# Tracing a minibinder's interface with tRNA 2-selenouridine synthase

The binder covers a helical surface on the rhodanese domain of Salmonella typhimurium tRNA 2-selenouridine synthase, where alanines and leucines lie among acidic, basic and polar side chains. All structures and outcomes described here were predicted by computer, and none was measured in the laboratory.

The target sequence was: LLADTPLIDVRAPIEFEQGAMPGAINLPLMMDDERAAVGTCYKRQGADAALALGHRLVCGDIRQQRLEAWKAAYQRFPNGYLCCARGGQRSHIVQRWLQETGIDCPLIEGGYKALRQTAIQATW

The 89-residue starting binder was: DNHISEDLIRRAFAALGGKPENLSEKDMRSFLRIAIEFIKEMREEEDEEESIREIKDFVRDFFAMKDVDVSSEQAQEIVNIIIDYLNNQ

A model of the two together, with the target as the first chain:
Amino acid sequence: LLADTPLIDVRAPIEFEQGAMPGAINLPLMMDDERAAVGTCYKRQGADAALALGHRLVCGDIRQQRLEAWKAAYQRFPNGYLCCARGGQRSHIVQRWLQETGIDCPLIEGGYKALRQTAIQATW
Amino acid sequence: DNHISEDLIRRAFAALGGKPENLSEKDMRSFLRIAIEFIKEMREEEDEEESIREIKDFVRDFFAMKDVDVSSEQAQEIVNIIIDYLNNQ
Repeated sequence: LLADTPLIDVRAPIEFEQGAMPGAINLPLMMDDERAAVGTCYKRQGADAALALGHRLVCGDIRQQRLEAWKAAYQRFPNGYLCCARGGQRSHIVQRWLQETGIDCPLIEGGYKALRQTAIQATW
Repeated sequence: DNHISEDLIRRAFAALGGKPENLSEKDMRSFLRIAIEFIKEMREEEDEEESIREIKDFVRDFFAMKDVDVSSEQAQEIVNIIIDYLNNQ
């Protein structure tokens, strides 16, 4: 059942390449270079600065292009789930942006790790 | 404006001593887009010397991920090019 459920994975491409659920579609909030810059900013200047940088990087046409990709994926698979390995913060941001356009996209609590545990149980 | 001019790309490559084989024009455009926003955020700091050091470290780290070694002097030149660009908008 879970193997047939479409998943939208909003993690950076390098994270997706390192491990993802079968059938997941990678539609990142931040590309690898963007994630690296935000991560550096977080370590050096804290969470508020990192959030501000993230909004400067993913805004305007870039934000709209990514939002349209998420919308298109949701419309093809309306029971889709958003996945993020690190506590779901990135998926919460994407969910909020989709909600602002009238789309309620459910989340997988705990991200990839929680979903992997459920799939192991279901296959037994 | 989020558009990266061809002139800015050329100046950045010149700061590296020419275009490295393992660094495409697309890579440089991506770097410049991210670096510009990083520098804008870091310039809001009170400590200009610490901010410049952190920006140079970011520049060197970014290119190291592409297997391009950037000296401290080259990183400073790239930072100066970007700041000049920002001051002339």

Each design was made from, and compared with, the best sequence so far, called the parent sequence. Mutations always refer to the binder. The starting binder could not be placed reliably on the target.

## Design 1: I34V and K66H

I34V shortened a branched side chain in helix 2, and K66H replaced a lysine in helix 3. Neither old residue had contacts that could be assigned. The variant was predicted to bind less tightly than the parent sequence. It too lacked a reliable placement, leaving no contacts to explain the result, and both mutations were dropped.

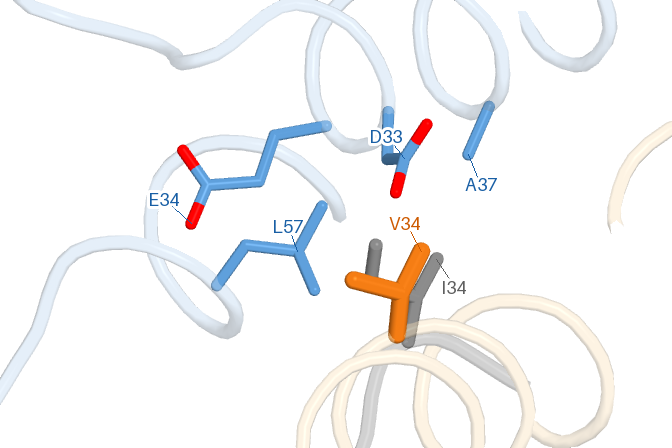
I34V beside target D33, E34, A37 and L57, with the old side chain gray, the new one orange and target residues blue. Only one of the repeated predictions is pictured each time, with dashes for its possible hydrogen bonds; the text follows the consensus of the predictions, so the two can differ.

## Design 2: E54I and D61N

E54I and D61N each removed a negative charge from helix 3, where the old residues' partners were unknown. Together they made the binder more potent in the prediction, and this became the parent sequence.

The binder now had a defined position. Its I54 rested against target R44, while N61 made no consistent contact. Isoleucine can pack along the hydrocarbon stem of arginine, which may have helped, but the two mutations were not tested separately.

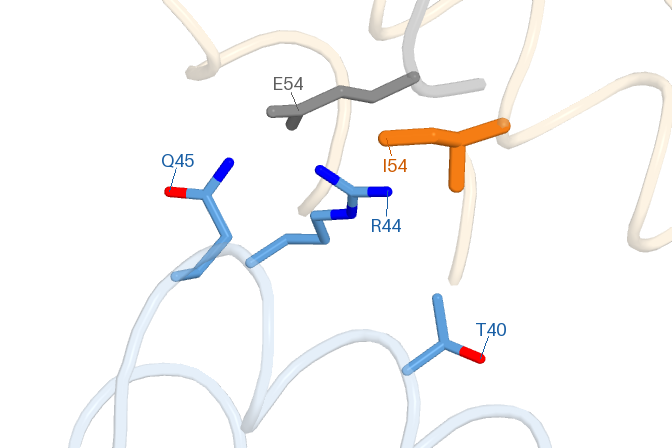
E54I with target T40, R44 and Q45.

## Design 3: I34S and I54E

I34S put a small polar group where isoleucine had touched target D33, E34 and L57. I54E restored glutamate at the contact with target R44. Following these mutations, the modelled complex showed severely impaired binding and lost its defined arrangement. Reduced nonpolar packing at either site could have been responsible. The parent sequence was retained.

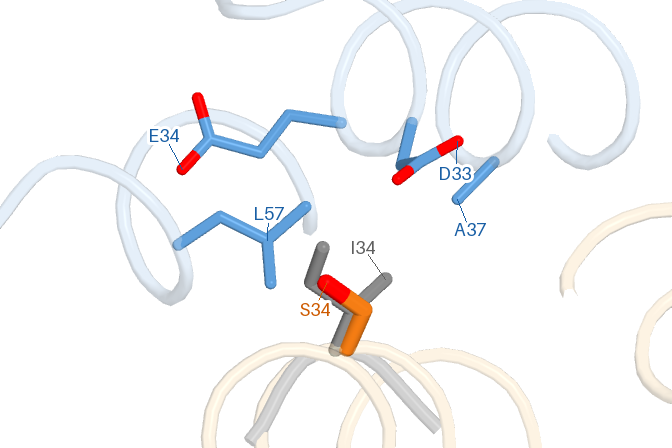
I34S, overlaid on the parent's pose, with target D33, E34, A37 and L57.

## Design 4: I54T and F62Q

I54T and F62Q made helix 3 more polar where it had lain against target R44 and D33, respectively. The computed effect on binding was strongly unfavorable, and the pair was discarded. No dependable pose remained. Both sites may need nonpolar surface, even though their partners are charged.

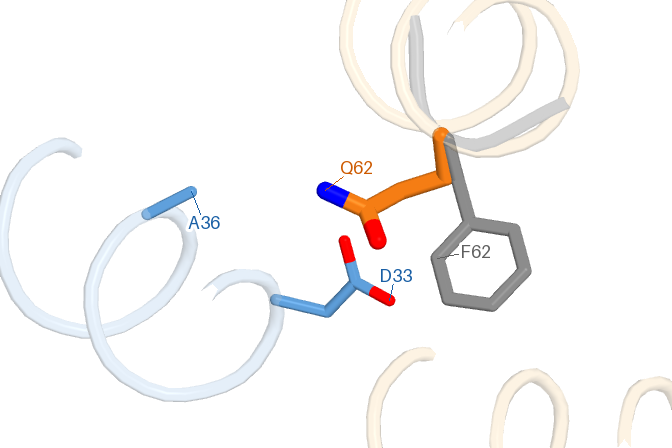
F62Q, overlaid on the parent's pose, with target D33 and A36.

## Design 5: E41F

E41F introduced an aromatic ring into helix 2, where glutamate had touched target C41 and L53. The variant was expected to bind far less tightly than the parent sequence, and it was set aside. Its placement became uncertain. A ring would seem to suit those nonpolar neighbors, so the contacts did not explain the loss.

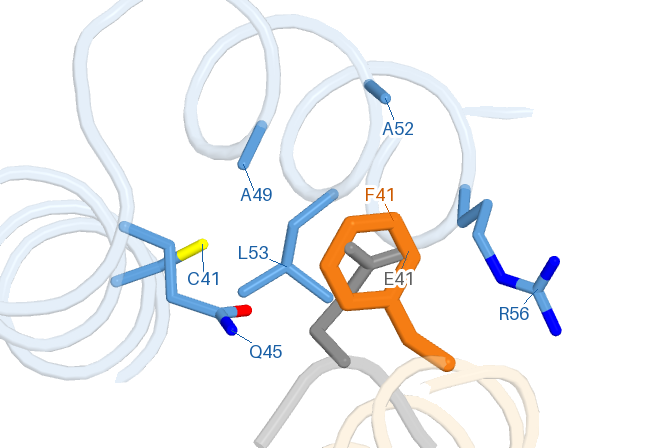
E41F with target C41, Q45, A49, A52, L53 and R56.

## Design 6: F58L and F62I

F58L and F62I exchanged two helix 3 rings for aliphatic side chains. F58 had contacted target A37, and F62 had contacted target D33. The predictions made this binder much less potent, with no settled position on the target. Being hydrophobic was apparently not enough, and ring size or shape probably mattered at one or both sites. Neither mutation was kept.

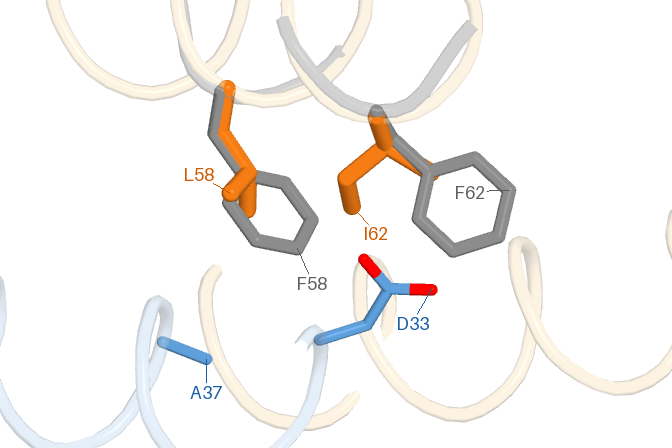
F58L and F62I, overlaid on the parent's pose, with target D33 and A37.

## Design 7: I34V and F38M

I34V trimmed the residue touching target D33, E34 and L57, while F38M replaced the helix 2 ring lying on target A37 and T40. Predicted binding was greatly impaired, and the parent sequence stood. The binder could no longer be positioned with confidence. Flexible methionine may have been a poor substitute for a flat ring, although this pair could not establish that.

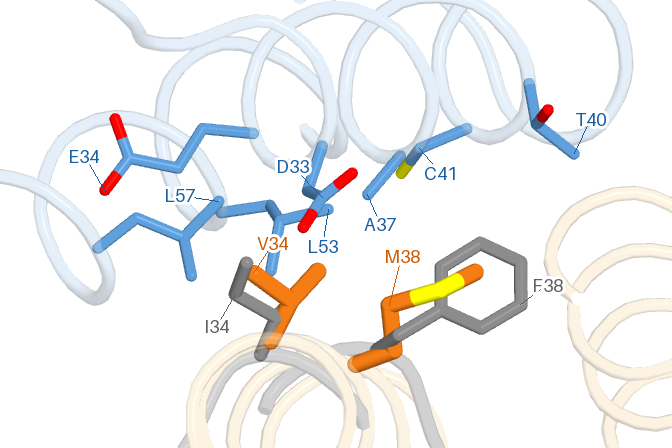
I34V and F38M with target D33, E34, A37, T40, C41, L53 and L57.

## Design 8: E37I

E37I replaced a helix 2 glutamate that had packed against target R56 and L57 and formed a salt bridge with that arginine. The modelled effect was unfavorable, so the mutation was not adopted.

I37 kept both packing partners but could not form the salt bridge, a likely cost. Elsewhere, binder S30 gained a hydrogen bond to target D33, binder F38 reached target C41 and L53, and binder M42 lost touch with target R44.

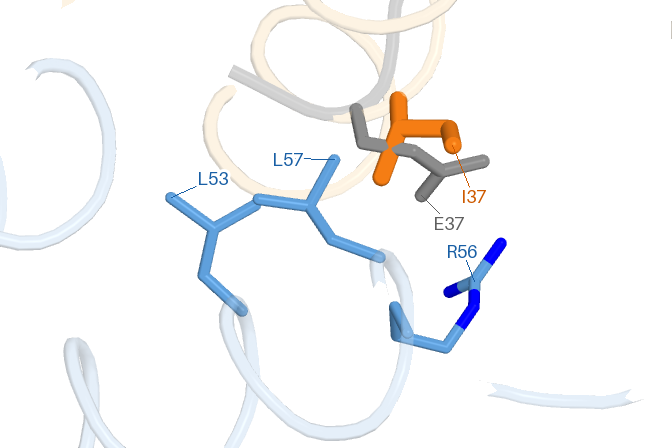
E37I with target L53, R56 and L57.

## Design 9: F38M and E50Q

F38M removed the ring against target A37 and T40, and E50Q neutralized a helix 3 glutamate that had formed a salt bridge with target R44. The variant was predicted to bind much more weakly and was discarded. It had no trustworthy pose. Both designs containing F38M had now fared badly, but losing the charge pair could also explain this one.

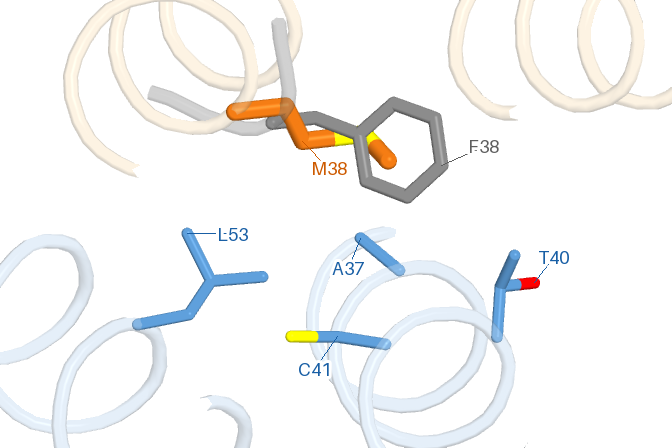
F38M with target A37, T40, C41 and L53.

## Design 10: E37I and E41F

E37I and E41F replaced two glutamates a turn apart in helix 2. E37 had touched target R56 and L57, forming a salt bridge with the former, and E41 had touched target C41 and L53. The combination raised predicted potency and became the parent sequence.

I37 lay against target R56 and L57, and F41 spread over target A49, A52, L53 and R56. The changes around binder S30, F38 and M42 matched those in design 8. Each mutation had been harmful alone, so the benefit depended on their pairing. They plausibly formed a continuous nonpolar face that repaid the lost salt bridge only when complete.

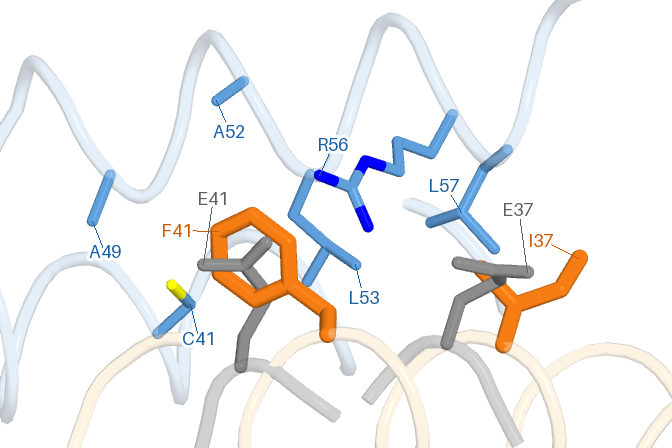
E41F and E37I with target C41, A49, A52, L53, R56 and L57.

## Design 11: I34L and D57K

I34L moved the branch point of the side chain touching target D33, E34 and L57. D57K reversed the charge of a helix 3 residue paired with target R44. The complex showed sharply impaired binding in the prediction, and both mutations were dropped. No reliable pose emerged. Lysine facing arginine would turn attraction into repulsion, though leucine's shape may also have contributed.

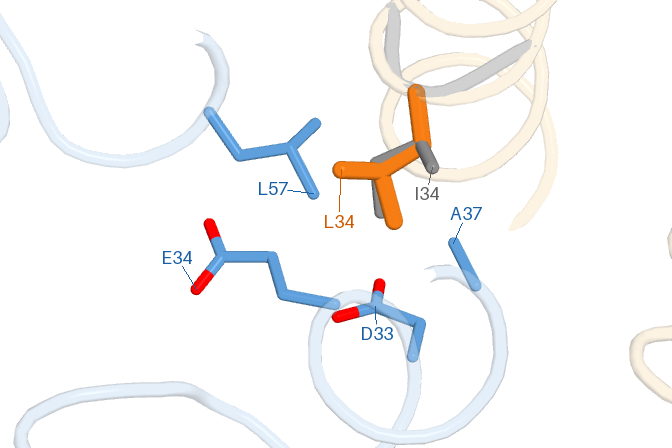
I34L, overlaid on the parent's pose, with target D33, E34, A37 and L57.

## Design 12: M65Y

M65Y replaced a helix 3 methionine that had rested on target D32. Its computed effect on binding was unfavorable, and methionine stayed. Y65 touched target I14 instead of D32, suggesting that the bulkier, stiffer side chain could not settle into the same space.

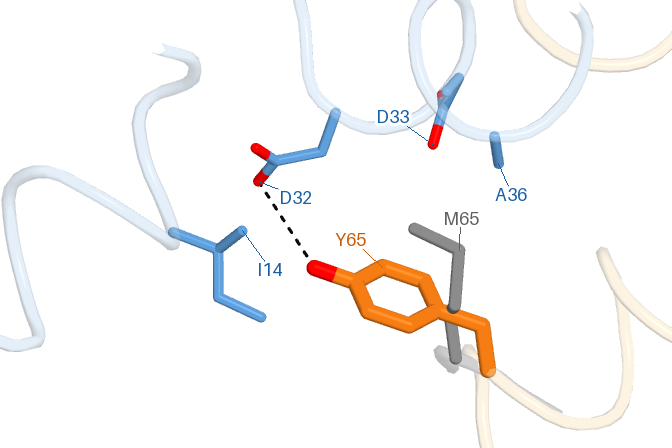
M65Y with target I14, D32, D33 and A36.

## Design 13: F41A

F41A cut the ring covering target A49, A52, L53 and R56 down to a methyl group. The variant was expected to bind far less tightly than the parent sequence and was not kept.

A41 reached only target R56, and a new contact between binder M65 and target A36 did not compensate. With I37 present, covering this nonpolar patch appeared to be a major contribution.

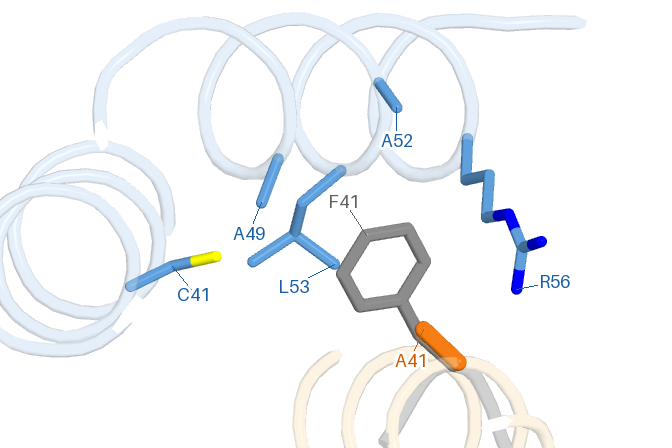
F41A with target C41, A49, A52, L53 and R56.

## Design 14: I34E and F62Y

I34E placed an acid where isoleucine had met target D33, E34 and L57. F62Y added a hydroxyl to the ring against target D33. These mutations left the binder much less potent in the model, without a credible placement, and were discarded. Repulsion from the target's neighboring acids was a plausible cause, but the hydroxyl's effect could not be separated.

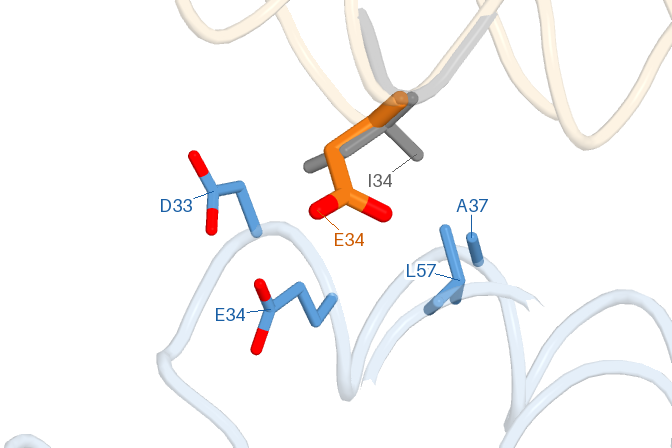
I34E, overlaid on the parent's pose, with target D33, E34, A37 and L57.

## Design 15: I34V

I34V, now alone, shortened the side chain against target D33, E34 and L57 by one carbon. Following this mutation, the complex showed greatly improved predicted binding, and the variant became the parent sequence.

V34 kept the same partners. Binder F31 gained a backbone hydrogen bond to target D33, while binder F58 packed against target T40 and binder N61 hydrogen-bonded to it. The smaller residue may have let both helices seat more closely. In designs 1 and 7, accompanying mutations or the different parent sequences could have hidden this benefit.

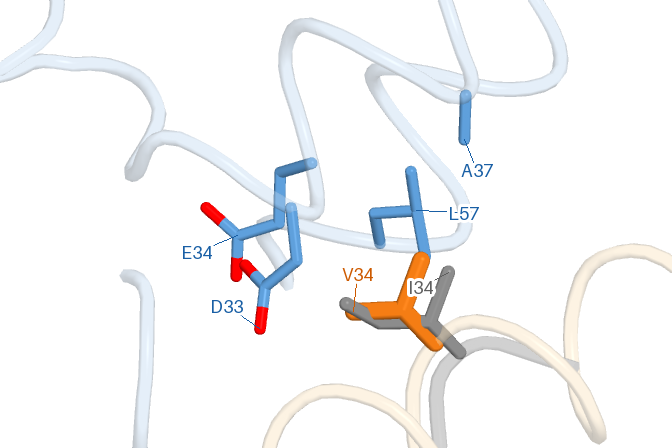
I34V with target D33, E34, A37 and L57.

## Design 16: R33Q and F62H

R33Q removed a helix 2 arginine that had formed a salt bridge with target E34, hydrogen-bonded to the backbone of target L57 and touched target I62, despite lying near the positive target R66. F62H altered the ring covering target D32, D33 and A36. The predicted effect was strongly unfavorable, and the parent sequence was retained.

Q33 had no persistent partner, and H62 kept only target D33. Binder E46, N61 and M65 also lost contacts with target Q45, T40 and I14, respectively. Either mutation could have loosened the interface.

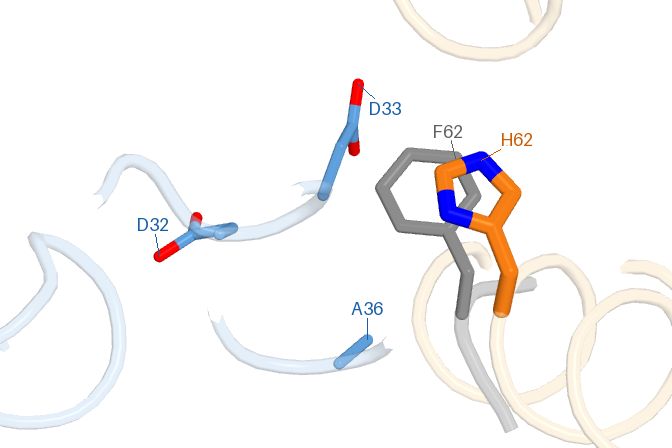
F62H with target D32, D33 and A36.

## Design 17: F58L

F58L replaced the ring lying across target A36, A37 and T40. The variant was predicted to bind less tightly, so phenylalanine stayed.

L58 still reached the alanines but missed target T40. Binder F31 lost its hydrogen bond to target D33, and binder F38 and I54 lost contact with target C41 and Q45, respectively. The ring's breadth probably supported packing beyond its own site.

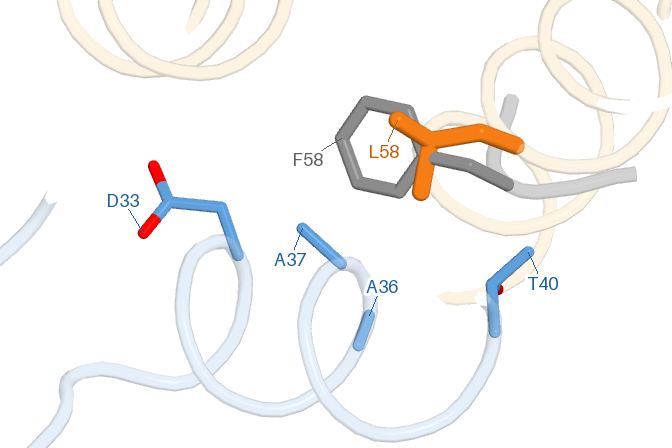
F58L with target D33, A36, A37 and T40.

## Design 18: F58G and F62N

F58G removed the side chain on target A36, A37 and T40, and F62N replaced the ring on target D32, D33 and A36. Computed potency fell steeply, and neither mutation was kept.

The binder shifted, with G58 only grazing target T40 and N62 brushing target D33, A36 and A37. Binder F38 left target C41, binder M65 left target I14, and binder K66 lost its salt bridge with target D32. Lost packing was a likely cause, perhaps compounded by glycine destabilizing the helix.

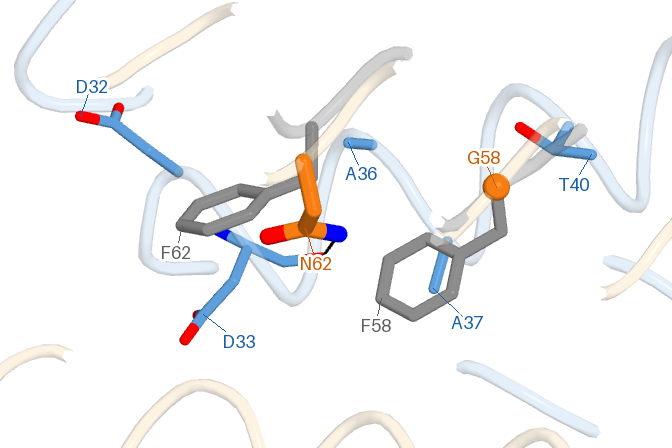
F62N and F58G with target D32, D33, A36, A37 and T40.

## What the target asks of a binder

Design 15 was the best overall, carrying I34V, E37I, E41F, E54I and D61N. It had a confidently modelled interface and was predicted to bind far better than the starting binder.

Its sequence was: DNHISEDLIRRAFAALGGKPENLSEKDMRSFLRVAIIFIKFMREEEDEEESIRIIKDFVRNFFAMKDVDVSSEQAQEIVNIIIDYLNNQ

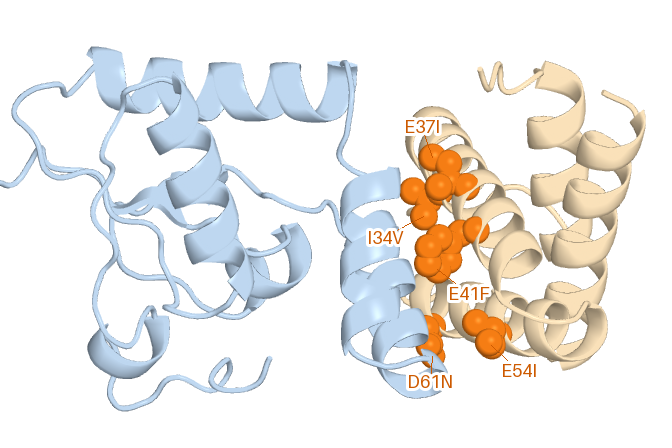
The final complex, with the target pale blue, the binder pale orange and side chains that differ from the start shown as orange spheres.

On binder helix 2, the predictions favored compact valine at 34, beside target D33, E34 and L57, and the pairing of I37 with F41 over the target surface formed by A49, A52, L53, R56 and L57. On helix 3, they favored phenylalanine over leucine at 58, against target A36, A37 and T40, and methionine over tyrosine at 65. Binder F38, I54, N61 and F62 also appeared worth keeping, although they were only changed alongside other residues.

Complementary charges bordered this packing: binder R33 met target E34, binder E44 met target R56, binder E50 and D57 met target R44, and binder K66 met target D32. None of these pairs was tested in isolation in the modelled interface.

The predictions argued against shrinking the interface rings or introducing I37 or F41 without the other. More tentatively, they discouraged a polar residue at binder position 34 and a positive charge facing target R44. They favored a closely fitted nonpolar face edged by matching charges, with each mutation judged in the company of its neighbors.